Mutating a minibinder against a XerD-like tyrosine recombinase

The target is the Tyr recombinase domain of the XerD-like tyrosine recombinase from Streptococcus mitis.

Target sequence: AEKKAEKPEILDLDSFWQGSDFPEGRLLALLILEMGLLPSEILALKVADINLDFQVLRIQKASQQRIVTIPTSLLSELEPLMGQTYLFERTGKAYSRQWAFRQLEAFVKEKGFPALSAQALREQFILRQIENKVDLYEIAKKSGLKTVLTLEKYR

Starting minibinder: LPGLSPAEREAVQRFLNNISSFEHYVGLKIRTTGDPRELAEKIADAAEKLEAKARAFEAEMRRLARERQ

All structures here are computed, and each outcome reflects a predicted interface rather than a measured affinity.

1. Relative to the starting design, S20E with H24M is predicted to strongly disfavor complex formation. On binder helix 1, S20 hydrogen-bonds to target R58, while H24 lies against target V56 and I67 and hydrogen-bonds to T69, all strand residues. The mutant cannot be placed reliably, and neither mutation can be blamed alone. The starting design remains the current lead.

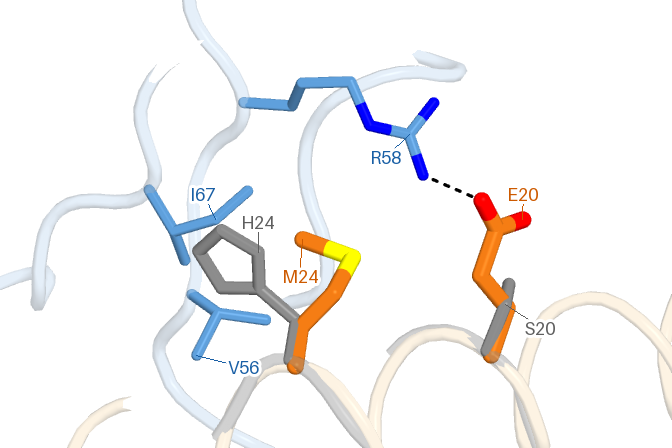
S20E and H24M near target V56, R58 and I67, with the old binder laid onto the new pose (old side chains gray, new orange, target residues blue). Each close-up shows one of several predicted models, with close polar atoms joined by dashes; a bond that most other predictions lack is treated as absent in the text.

2. Scoring N17D with N18M suggests much poorer predicted binding. In the current lead, N17 rests on target R58 and hydrogen-bonds to it through the binder backbone, while N18 hydrogen-bonds to target loop residue N51. Methionine probably cannot replace that bond, but there is no dependable pose to inspect.

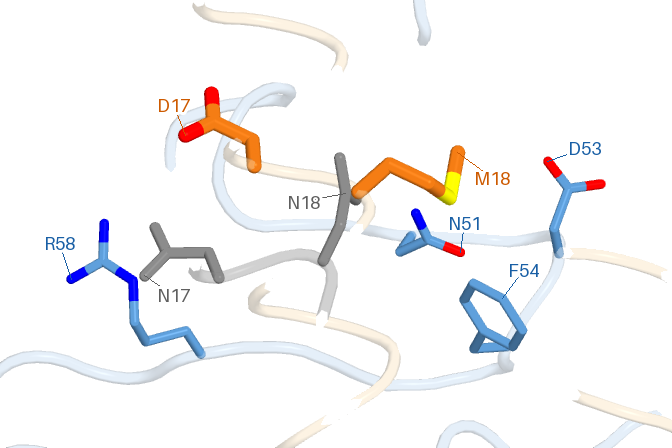
N17D and N18M with target N51, D53, F54 and R58.

3. There is reason to expect that S20P with H24F makes binding far weaker. Binder F24 covers target V56, I67 and T69 but lacks histidine's hydrogen bond, and P20 only grazes target R58 and I67. Binder N17 and S21 also lose their bonds to R58, perhaps because proline distorts the helix.

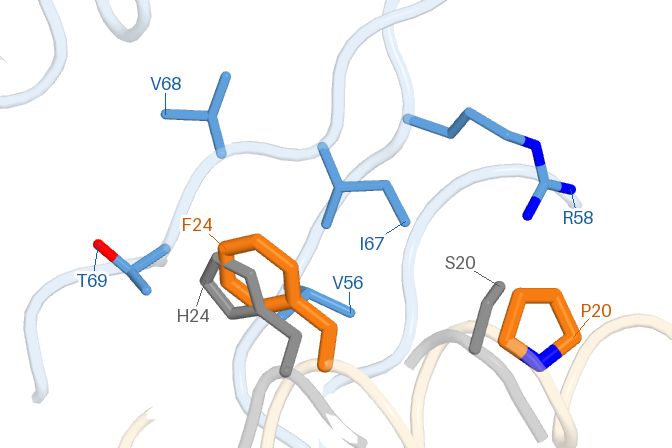
S20P and H24F beside target V56, R58, I67 and T69.

4. The S20Q, H24G mutant is classed as lowering predicted affinity. Binder Q20 keeps a hydrogen bond to target R58, but N17 and S21 lose theirs, and G24 scarcely reaches target I67. Removing the histidine ring plausibly costs more than the new contacts elsewhere on helix 1 return.

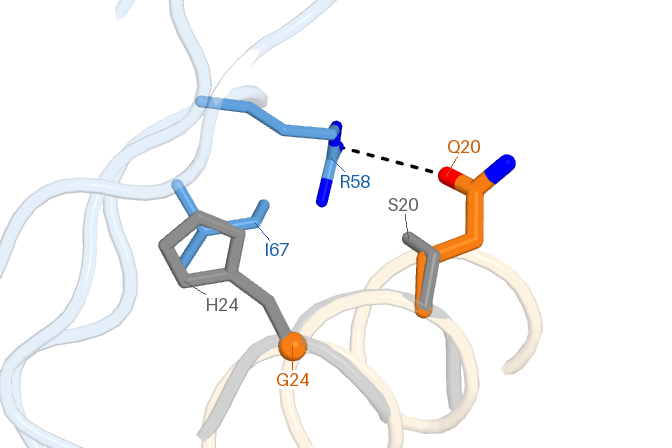
S20Q and H24G near target R58 and I67, with the old binder superposed on the new pose.

5. Relative to the current lead, K49Y with K53H seems to disfavor the modelled complex. On binder helix 2, Y49 leans on target loop residues D53 and F54, as the lysine does. Binder H53, however, trades a salt bridge with D53 for a hydrogen bond. Losing positive charge beside this aspartate may hurt, even though binder R14 gains a salt bridge to target D49.

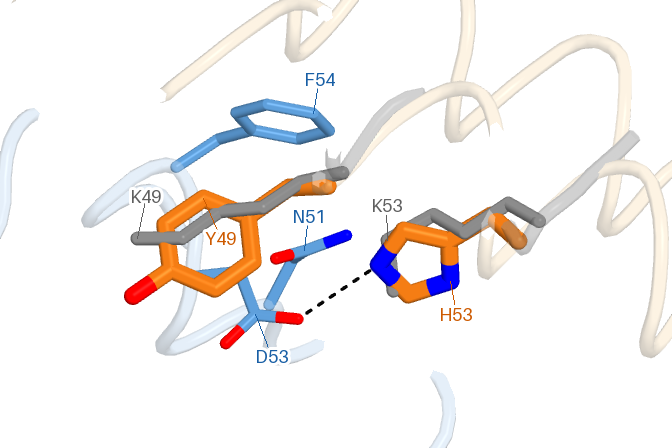
K49Y and K53H with target N51, D53 and F54.

6. Scoring S20W with Y25M points to poorer predicted binding. Binder W20 spreads over target D49, R58 and I67 without serine's hydrogen bond, and M25 only brushes target F54, against which the tyrosine packs. The binder shifts, gaining bonds to the target backbone while its N17 and S21 lose theirs to R58, apparently a poor exchange.

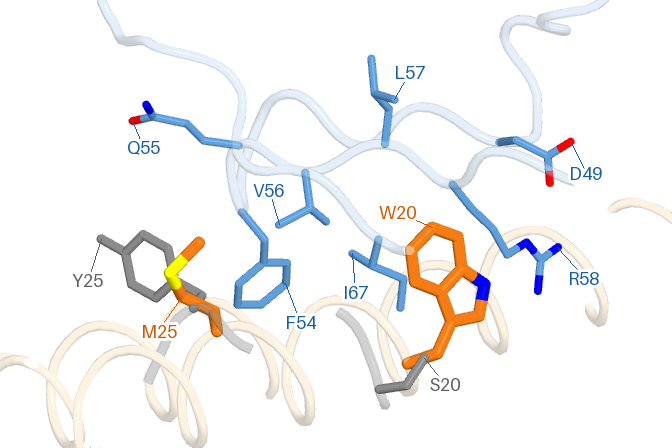
S20W and Y25M among target D49, F54, Q55, V56, R58 and I67.

7. S20F with Y25W can be expected to weaken binding greatly. Phenylalanine cannot make binder S20's hydrogen bond to target R58, and tryptophan may be too bulky where Y25 meets target F54. Without a credible pose, this explanation remains conjecture.

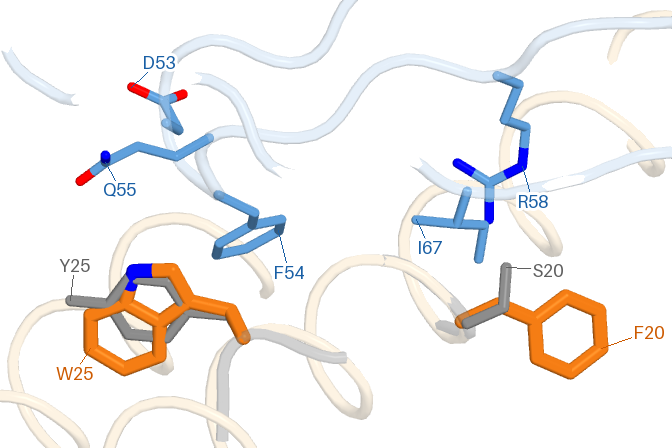
S20F and Y25W with target D53, F54, Q55, R58 and I67.

8. For Y25E with L50W, the computed verdict is a large drop in affinity. Binder Y25 and L50 normally meet target F54 from different helices. A carboxylate and a larger side chain could spoil that hydrophobic seat, though the mutant's placement is too uncertain to show it.

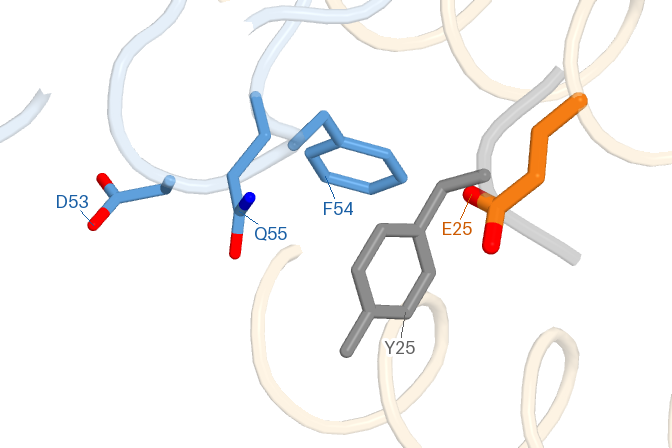
Y25E beside target D53, F54 and Q55.

9. Compared with the current lead, K49R with K53R is predicted to disfavor complex formation. Binder R49 retains contact with target D53 and F54 and adds a bond to the D53 backbone. Binder R53 keeps the salt bridge but leaves F54. Since charge is conserved, lysine's packing against the ring may matter too.

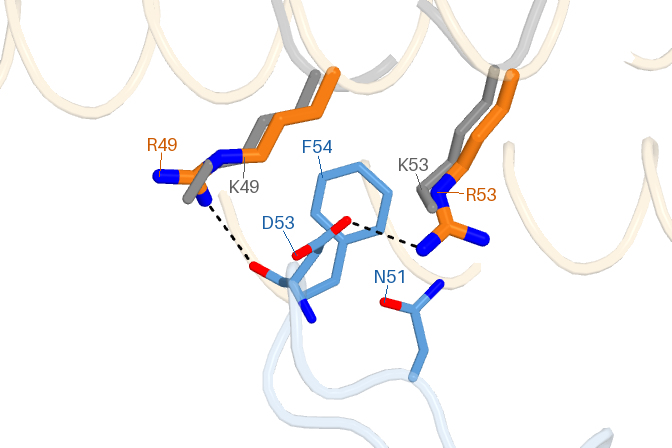
K49R and K53R near target N51, D53 and F54.

10. Scoring S20E with A46G suggests better predicted binding. Binder E20 turns serine's hydrogen bond to target R58 into a salt bridge and also lies against target I67. On helix 2, G46 gives up most of alanine's contact with target F54, while binder L28 picks up target Q55. The salt bridge is the likelier benefit, though neither mutation is tested alone, and H24M now looks the likelier problem in design 1. This becomes the current lead, carrying both mutations forward.

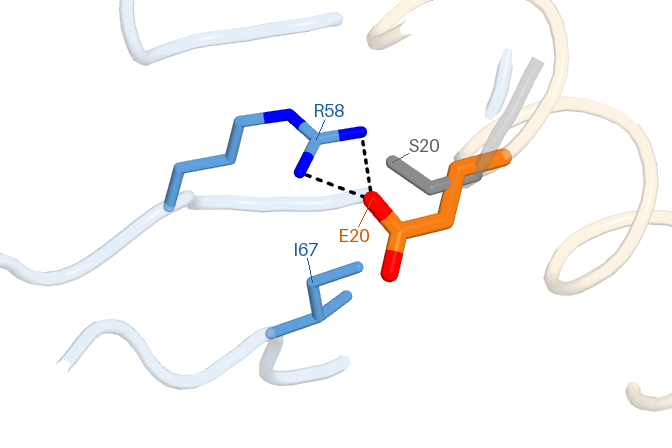
S20E with target R58 and I67.

11. There is reason to expect much weaker binding from H24Q with G46Y. In the current lead, H24 rests on target I67 and G46 hardly reaches target F54. Glutamine removes a ring and tyrosine may crowd F54, but no reliable pose emerges to separate these effects.

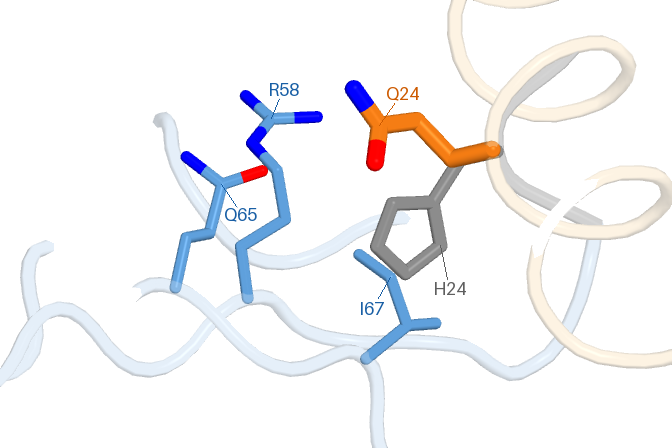
H24Q near target R58, Q65 and I67, with the old binder overlaid on the new pose.

12. The S21N, L28R mutant is classed as sharply reducing predicted affinity. Binder N21 keeps serine's contact with target F54 and hydrogen bond to R58, and adds V56. Binder R28 stays on target T69, exchanging leucine's Q55 contact for a bond to the F54 backbone. Binder K29 and L50 lose target Q55 and F54, respectively. These modest changes do not explain so large a fall.

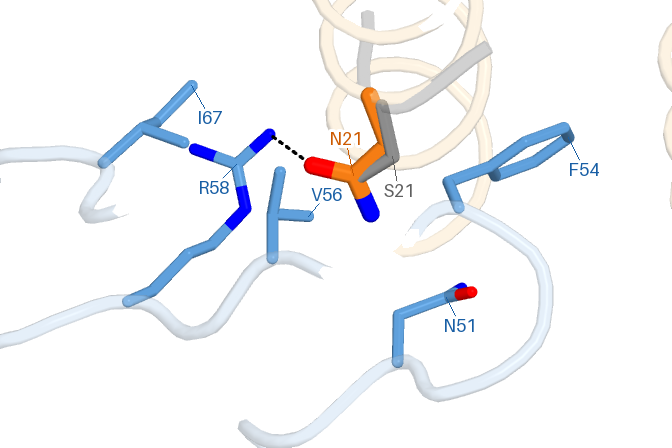
S21N among target N51, F54, V56, R58 and I67.

13. Against the current lead, F22Y with K53L appears to disfavor the computed complex. Binder Y22 still meets target F54, but L53 loses the salt bridge to target D53 and nearly all contact with F54. Binder K49's salt bridge to D53 and N18's bond to target N51 also disappear, so a looser hold on the loop is a plausible cause.

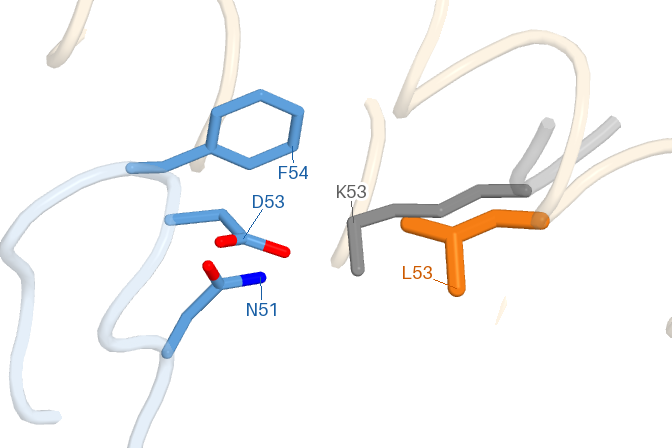
K53L beside target N51, D53 and F54.

14. Scoring S21D with L28R indicates better predicted binding. Where serine hydrogen-bonds to target R58, binder D21 forms a salt bridge, also bonding to target N51 and nestling against N51, F54 and V56. Binder R28 behaves as in design 12. Those two designs differ only at position 21, so aspartate accounts for the gap between them, probably through its charge and extra bond. L28R's own contribution is unknown. Both mutations join the current lead.

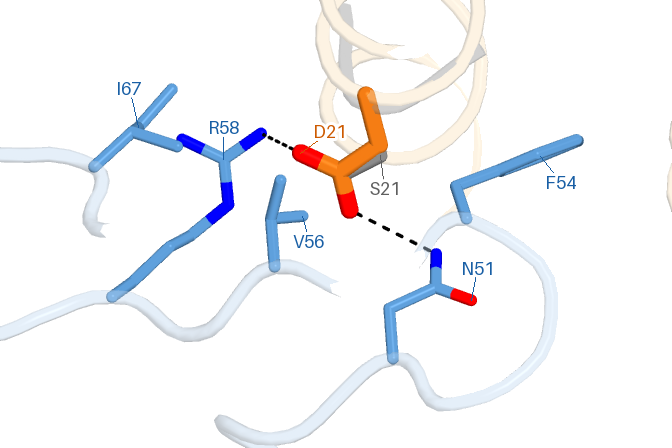
S21D among target N51, F54, V56, R58 and I67.

15. N17E with Y25N is expected to make binding far weaker. The mutations replace binder N17, which lies on target R58, and the Y25 ring that meets target F54. Asparagine is probably too small and polar to stand in for that ring, but the model offers no trustworthy pose.

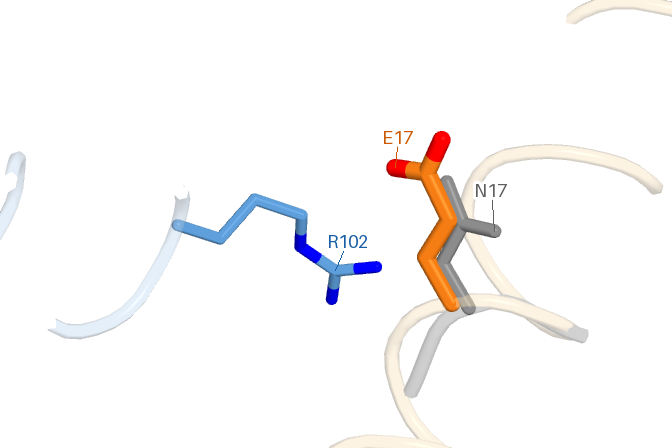
N17E and target R102, with the old binder laid onto the new pose.

16. The L16E, V26A mutant is classed as slightly enhancing predicted affinity. Both positions lie on binder helix 1, and neither touches the target consistently before or after mutation, so contacts do not explain the small gain. Both mutations are kept.

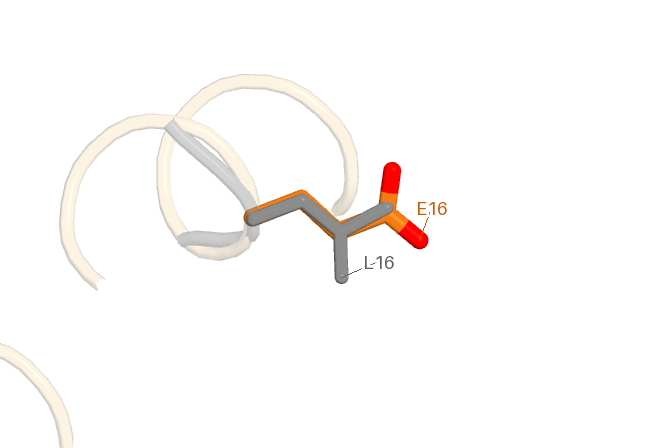
L16E, with no target residue near enough to draw.

Design 16 is the best overall, combining L16E, S20E, S21D, V26A, L28R and A46G. Its interface is modelled with confidence, and its predicted binding is far better than the starting design's.

Final sequence: LPGLSPAEREAVQRFENNIEDFEHYAGRKIRTTGDPRELAEKIADGAEKLEAKARAFEAEMRRLARERQ

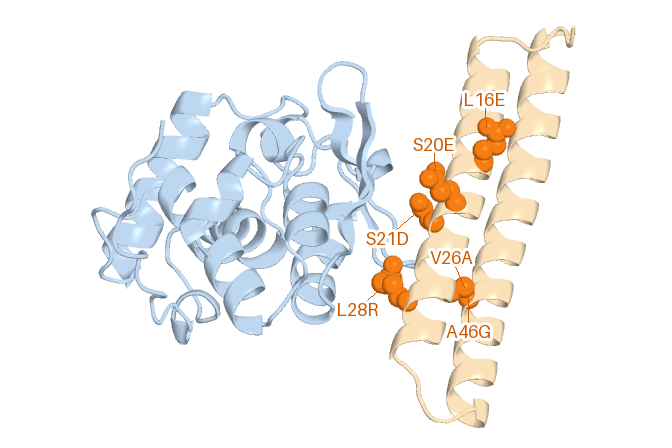
The final complex, with the target pale blue, the binder pale orange and side chains that differ from the start as orange spheres.

The predictions favor a binder that holds target R58 with acids and surrounds target F54 with nonpolar surface. Binder E20 and D21 supply the salt bridges, supported by N17 against R58 and N18 bonded to target N51. Binder F22 and Y25 put aromatic rings against F54, while lysines at 49 and 53 lie along both F54 and target D53, with K53 pairing with the aspartate. Binder H24 covers target I67, and R28 reaches target T69 and the F54 backbone.

Acids are not favored everywhere, since designs with one at binder position 17 or 25 fare much worse. The predictions also discourage proline or aromatics at 20, asparagine at 21, bulky rings at 46 or 50, and replacing H24, Y25 or either interface lysine. Because the mutations come in pairs, most of these warnings describe combinations rather than single residues.